Design review of a nanobody against RlpA

The starting design is a 124-residue nanobody that sits against the endolytic peptidoglycan transglycosylase RlpA mainly through its CDR3 loop. All structures and binding effects here come from computation, not experiment.

Target sequence: MRSPAPPLALLLVGLALAGCASSRSGHECGRASWYGLDGNRTANGEIANSRGMTAAHPSLPFGTKMRVKNMDNGRTVTVRINDRGPFAKGRVVDVTEAAAMRLGFRDAGVARVCLARS

Starting design: QVQLQESGGGLVQAGGSLRLSCTTSGRISSRFTLSWFRQAPGEEREFVGAIRWSDGNTYYADSVKGRFTISRDNAKNTFYLQMNSLKTEDTAVYYCAASETTHFSKNTEVYDYWGQGTQVTVSS

Computed backbone of the complex, before any changes:
């Protein structure tokens, strides 16, 4: 190796950056479901609308826009957080029925997703 | 960790009434929604109605609105399905289900806990 310190440090930095790029701070993965019983009030006070592009998240601030990626088919949708839950282990988000249709998992009822701030 | 058990099923004539009970055990808290589903032979499970444990708010499927009522008894860890004006098409196995969430859903994949089911048969 001509420059053992720079190439090794660059490769380690590259691997660390790749690991950091996949860090959990802006990228949360788990199971998603959908829900869509219209007319009930969501946790932020809105009226639930299964045709909107919104979602429930256990803790993100209301109004947060999240890109949701279905990891099985690569489809994405942007949703706005307006509700709370799910609180079960391994679940990260529940989306509206319309969002699940765009993500291609409405019929299956559940999908593996990753979330990122939009 | 949450266990559910239905009771109160049976045979009833059309136009009659029946009350189902779902006794809960384990951790039922203000973060739970409890629901009734039903399944006729050869059919998929169909949403009937739900109750949010924290405030007692309810939601019903259109096919049962005005005939069925869900209520709860926190002291007995039990919620109920009161079925009035029963029709032969209400014949099904009725299941209670629970999810740790505060939103209502007809999607069965939301619910992590299910009872064993109780048969309701409505004769003409």
């Amino acid at each position: 190796m001509r420059s053992p310190a720079p190439p090794l440090a660059l490769l380690l930095v590259g691997l660390a950056l790749a690991g950091c790029a996949s860090s959990r701070s802006g990228h949360e993965c788990g199971r998603a479901s959908w829900y869509g019983l219209d007319g009930n009030r969501t946790a932020n006070g809105e009226i639930a609308n299964s045709r909107g592009m919104t979602a429930a998240h256990p803790s993100l601030p209301f109004g947060t826009k999240m890109r949701v990626k279905n990891m099985d088919n690569g489809r994405t949708v942007t949703v706005r957080i307006n509700d709370r839950g799910p609180f079960a282990k391994g679940r990260v988000v529940d989306v509206t029925e319309a969002a699940a249709m765009r993500l291609g998992f409405r019929d299956a009822g559940v999908a593996r997703v990753c979330l990122a701030r939009s | 960790q949450v266990q559910l058990q239905e009771s109160g099923g049976g045979l009833v004539q059309a136009g009659g009434s029946l009350r189902l009970s779902c006794t809960t055990s384990g951790r039922i808290s203000s973060r739970f929604t409890l629901s009734w589903f039903r399944q006729a032979p050869g059919e998929e499970r169909e949403f009937v109605g739900a109750i949010r444990w924290s405030d007692g708010n309810t939601y019903y499927a259109d096919s049962v609105k005005g005939r069925f009522t869900i209520s709860r008894d926190n002291a007995k860890n039990t919620f109920y399905l009161q079925m009035n004006s029963l029709k032969t098409e209400d014949t099904a196995v009725y299941y209670c289900a629970a999810s740790e969430t505060t939103h209502f859903s007809k999607n069965t994949e939301v619910y992590d806990y299910w009872g064993q089911g109780t048969q309701v048969t409505v004769s003409s």

Numbering is sequential along each chain, not by antibody convention. Binder residues His103 to Asn107 lie across target Trp34, Tyr35 and Leu37, with binder Phe47 and Tyr59 also against that leucine. Binder Arg31 and Glu100 meet target Phe87, and binder Asp112 forms a salt bridge with target Arg91. Every mutation is made on the running best, initially this design.

Here is what Asn107Tyr does in the first round: it lowers predicted affinity sharply. The asparagine hydrogen-bonds to the backbone of target Trp34 and Gly109, whereas tyrosine only grazes target Asp107 and Ala108. The binder shifts, and its His103 and Ser105 lose their bonds to the target backbone. The ring probably cannot fit where the small amide does.

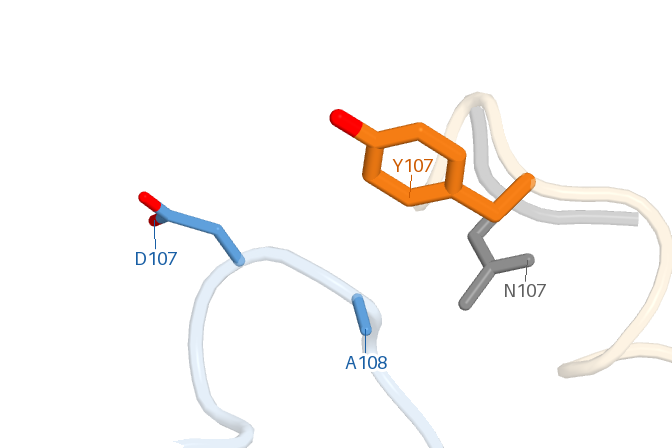
Asn107Tyr near target Asp107 and Ala108, with the old binder laid onto the new pose, the old side chain gray, the new one orange and target residues blue. Only one of the repeated predictions is pictured each time, with dashes for its possible hydrogen bonds; the discussion ignores those that don't recur across predictions.

The Thr102Asn variant is predicted to bind the target better. In CDR3, threonine only brushes target Arg84 and Phe87, while asparagine rests against and hydrogen-bonds to target Asp83 and pairs backbones with Arg84. Binder His103 loses its Arg84 bond, but binder Arg52 gains one to the backbone of target Arg41, and binder Ser99 and Val110 gain bonds to target Arg91. This becomes the running best.

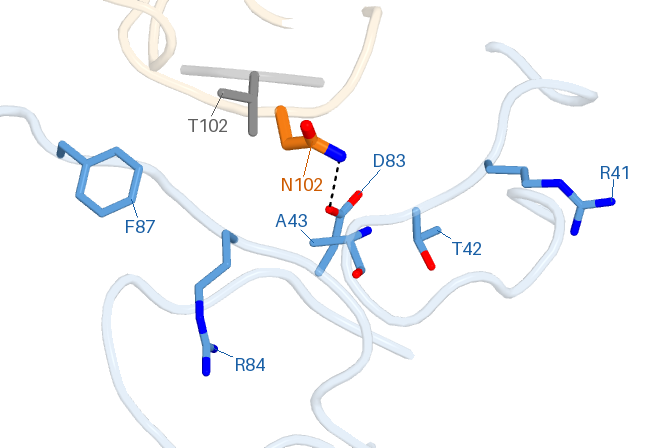
Thr102Asn with target Asp83, Arg84, Phe87 and neighbours.

The Asn57Phe change hurts modelled binding. This CDR2 position goes from scarcely reaching target Asn40 to lying against it. The added contact brings no benefit, perhaps because a polar amide is a poor partner for a hydrophobic ring.

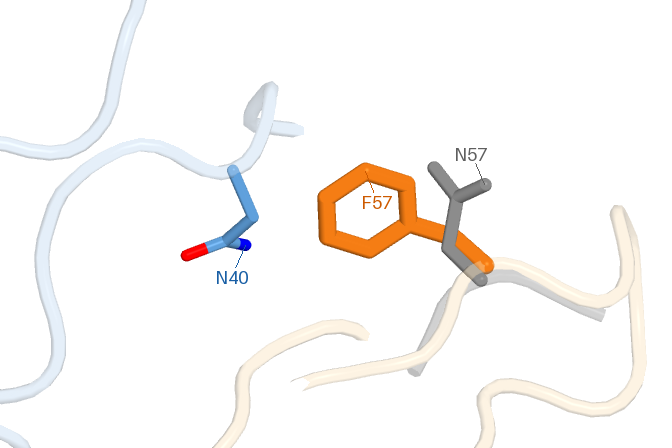
Asn57Phe beside target Asn40.

Under Ser105Leu, interaction with the target is expected to be strongly disfavoured. The CDR3 serine hydrogen-bonds to the backbone of target Trp34 and nestles against Tyr35. Leucine is bulkier and has no hydroxyl, a likely cause, though the variant cannot be placed reliably enough to read its contacts.

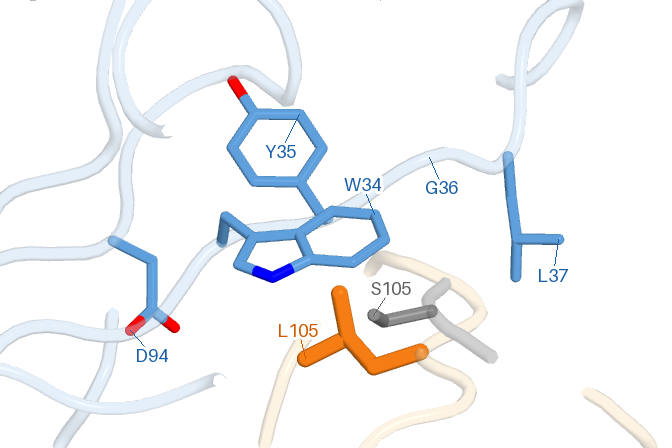
Ser105Leu with target Trp34, Tyr35, Gly36, Leu37 and Asp94.

With Ser99Gly, predicted binding weakens. The CDR3 serine hydrogen-bonds to target Arg91, and glycine keeps no stable contact. Binder Val110 also loses its Arg91 bond, and binder Asn102 loosens against target Asp83 and Arg84. New contacts with target Asp38 and Ala88 apparently do not compensate.

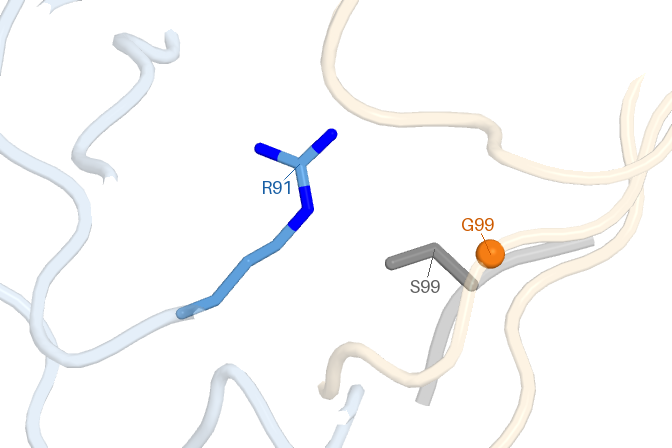
Ser99Gly beside target Arg91.

Glu100Met leaves this binder's computed affinity essentially unchanged. Both residues lie against target Phe87 and bond to it backbone to backbone, which suggests that this CDR3 contact does not need the charge. The running best keeps glutamate.

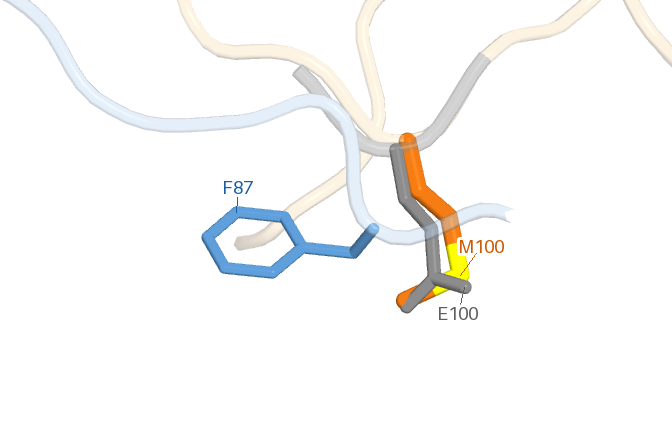
Glu100Met beside target Phe87.

The Ser105Trp variant is predicted to bind far worse. Serine's bond to the target Trp34 backbone disappears, and the binder adopts another pose, with the new ring against target Trp34 and Gly109. Together with the leucine result, this points to a site that needs a small hydrogen-bonding side chain.

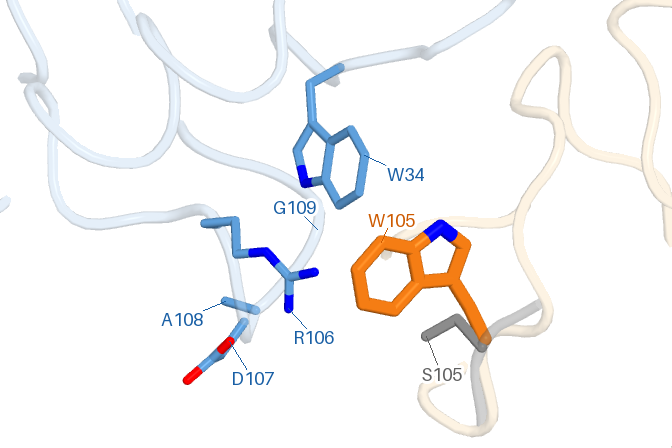
Ser105Trp near target Trp34 and Arg106 to Gly109, with the old binder laid onto the new pose.

The Tyr59Gln change hurts predicted binding. The CDR2 tyrosine leans on target Leu37, whereas glutamine finds no lasting partner and the binder sits differently. An aromatic face against that leucine may help set the orientation.

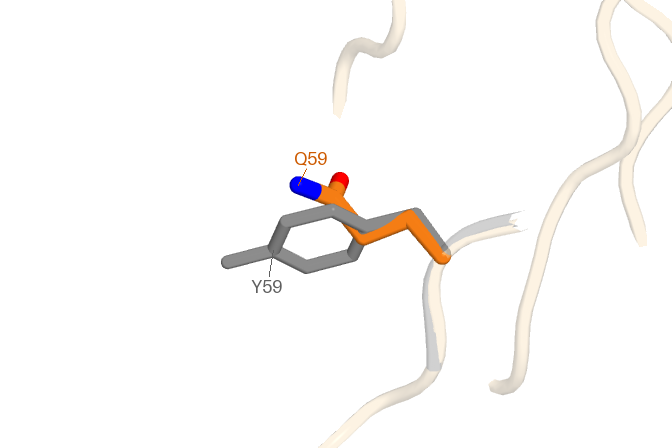
Tyr59Gln with the old binder laid onto the new pose and no target residue close enough to draw.

Under Asp112Leu, the modelled interaction is largely unaffected. The salt bridge from this late CDR3 position to target Arg91 gives way to glancing contact with Ala88 and Arg91, and binder Ser99 and Val110 lose their Arg91 bonds. The contacts do not explain why this costs so little. Aspartate stays.

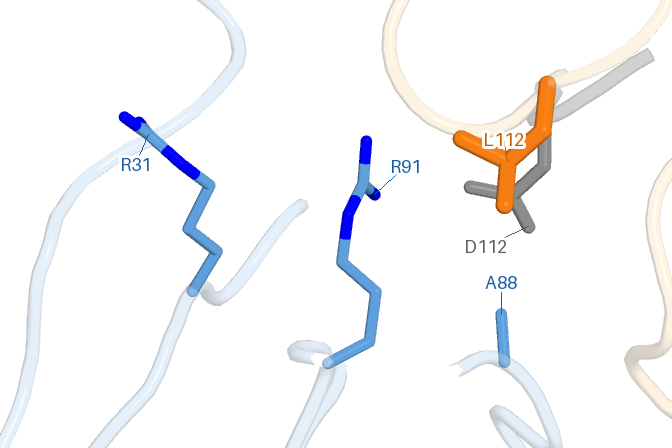
Asp112Leu with target Arg31, Ala88 and Arg91.

With Asn107Pro, computed binding weakens greatly. Proline still touches target Trp34 and Gly109 but cannot hydrogen-bond to their backbone. The pose shifts, binder Phe47 leaves target Leu37, and binder Asn102 loses its backbone pairing with target Arg84. Both replacements tried here remove the amide, so its bonds appear to matter more than contact alone.

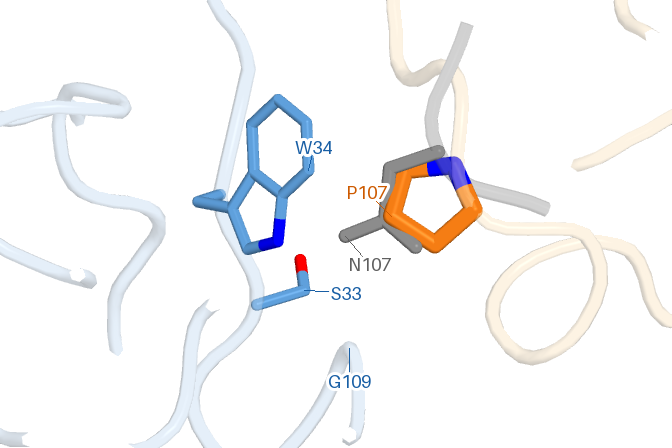
Asn107Pro with target Ser33, Trp34 and Gly109.

Val110Leu lowers this binder's predicted affinity by a wide margin. The CDR3 valine bonds through its backbone to target Arg91, while leucine merely skims target Ser33, Arg91, Gly109 and Val110. Binder Asn102 also loses contacts with target Asp83 and Arg84. Since leucine has the same backbone, its longer side chain presumably unsettles the loop.

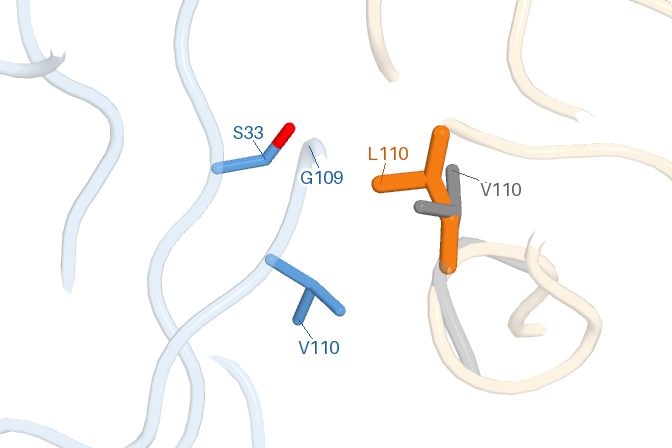
Val110Leu near target Ser33, Gly109 and Val110, with the old binder laid onto the new pose.

The Glu109Tyr variant is modelled to bind the target better. The CDR3 glutamate already touches target Gly109 and Val110, and tyrosine extends the contact to Ala108. A broad ring plausibly suits this small, nonpolar patch better than a carboxylate does. The mutation joins Thr102Asn in the running best.

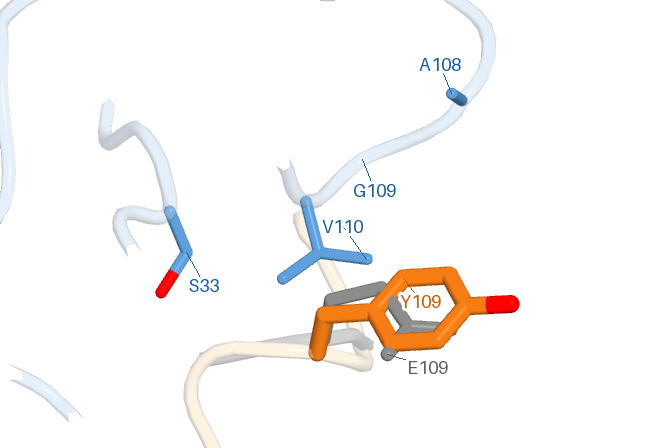
Glu109Tyr with target Ser33, Ala108, Gly109 and Val110.

The Asp112Met change hurts computed binding. Methionine trades the salt bridge with target Arg91 for contact with Ala88. Binder Ser99 loses its Arg91 bond as the backbone of binder Tyr109 gains one, and binder Asn107 sits less closely on target Gly109. Leucine was tolerated here in an earlier round, before Glu109Tyr, so the lost salt bridge alone is an incomplete explanation.

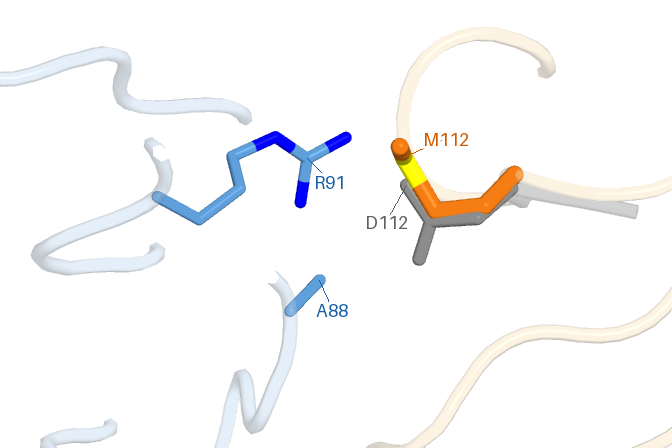
Asp112Met with target Ala88 and Arg91.

Under Lys106Ser, interaction with the target is predicted to be favoured. The CDR3 lysine lies against target Trp34 and Leu37 but brings its positive charge close to target Arg106. Serine keeps only the Leu37 contact, so relief of that repulsion probably outweighs the lost packing. The running best takes this mutation too.

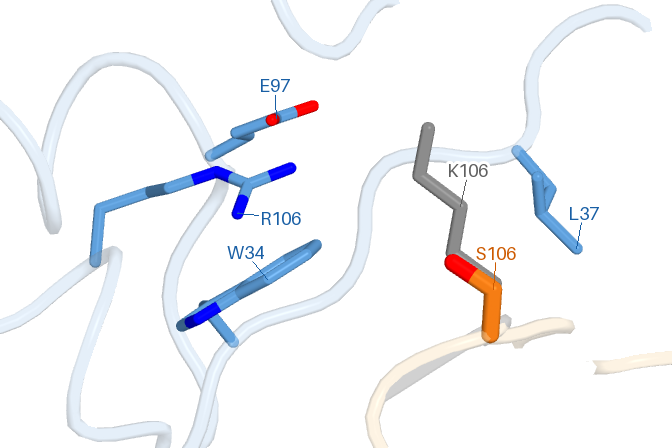
Lys106Ser with target Trp34, Leu37, Glu97 and Arg106.

With Arg31Ser, predicted binding holds steady. Either side chain at this CDR1 position touches target Phe87, so arginine's length and charge seem dispensable. The mutation is not carried forward.

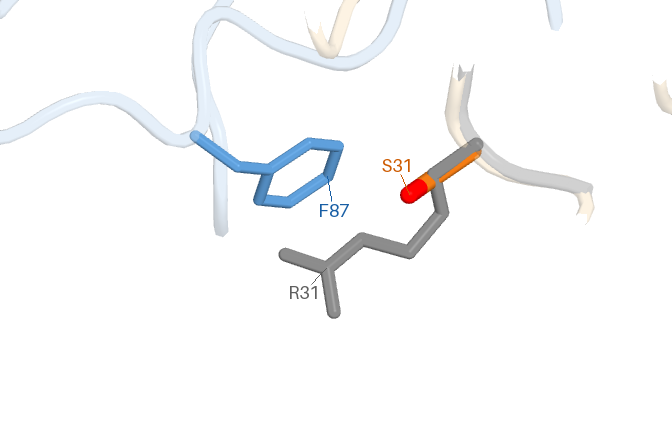
Arg31Ser beside target Phe87.

Asn102His keeps modelled affinity about the same. Histidine preserves the hydrogen bond to target Asp83 and the backbone pairing with Arg84, and adds packing against target Thr42, Ala43 and Arg84. Binder Arg52 loses its bond to target Arg41, which may offset the gain. The running best retains asparagine.

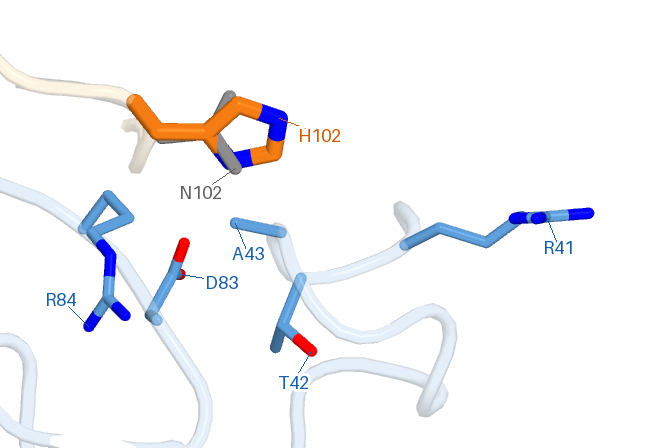
Asn102His with target Arg41, Thr42, Ala43, Asp83 and Arg84.

The best design overall is Thr102Asn + Lys106Ser + Glu109Tyr. It is predicted to bind far better than the start, and its interface is modelled with confidence.

Final design: QVQLQESGGGLVQAGGSLRLSCTTSGRISSRFTLSWFRQAPGEEREFVGAIRWSDGNTYYADSVKGRFTISRDNAKNTFYLQMNSLKTEDTAVYYCAASETNHFSSNTYVYDYWGQGTQVTVSS

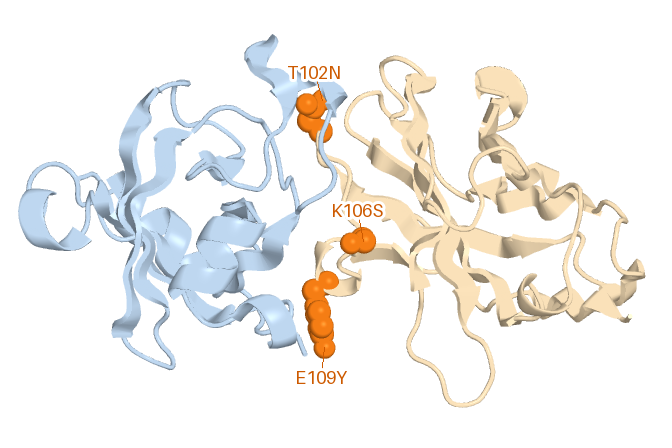
The whole final complex, with the target pale blue, the binder pale orange and the side chains of Thr102Asn + Lys106Ser + Glu109Tyr as orange spheres.

The predictions favour a binder whose CDR3 hydrogen-bonds to the target backbone at Trp34 and Gly109 through small polar side chains, Ser105 and Asn107. Binder position 102 does best with a side chain that can bond to target Asp83, either asparagine or histidine. Position 106 prefers small, neutral serine near target Arg106, and position 109 prefers an aromatic ring over target Ala108 to Val110. Binder Ser99 and Val110 are worth keeping for their bonds to target Arg91, as is Tyr59 against target Leu37.

Binder positions 31 and 100 each tolerate the one replacement tried, while 112 accepts leucine in one setting and fares worse with methionine in another. The predictions argue against bulk or lost hydrogen bonding at binder positions 105 and 107, a longer side chain at 110, a positive charge at 106 and a hydrophobic ring at 57.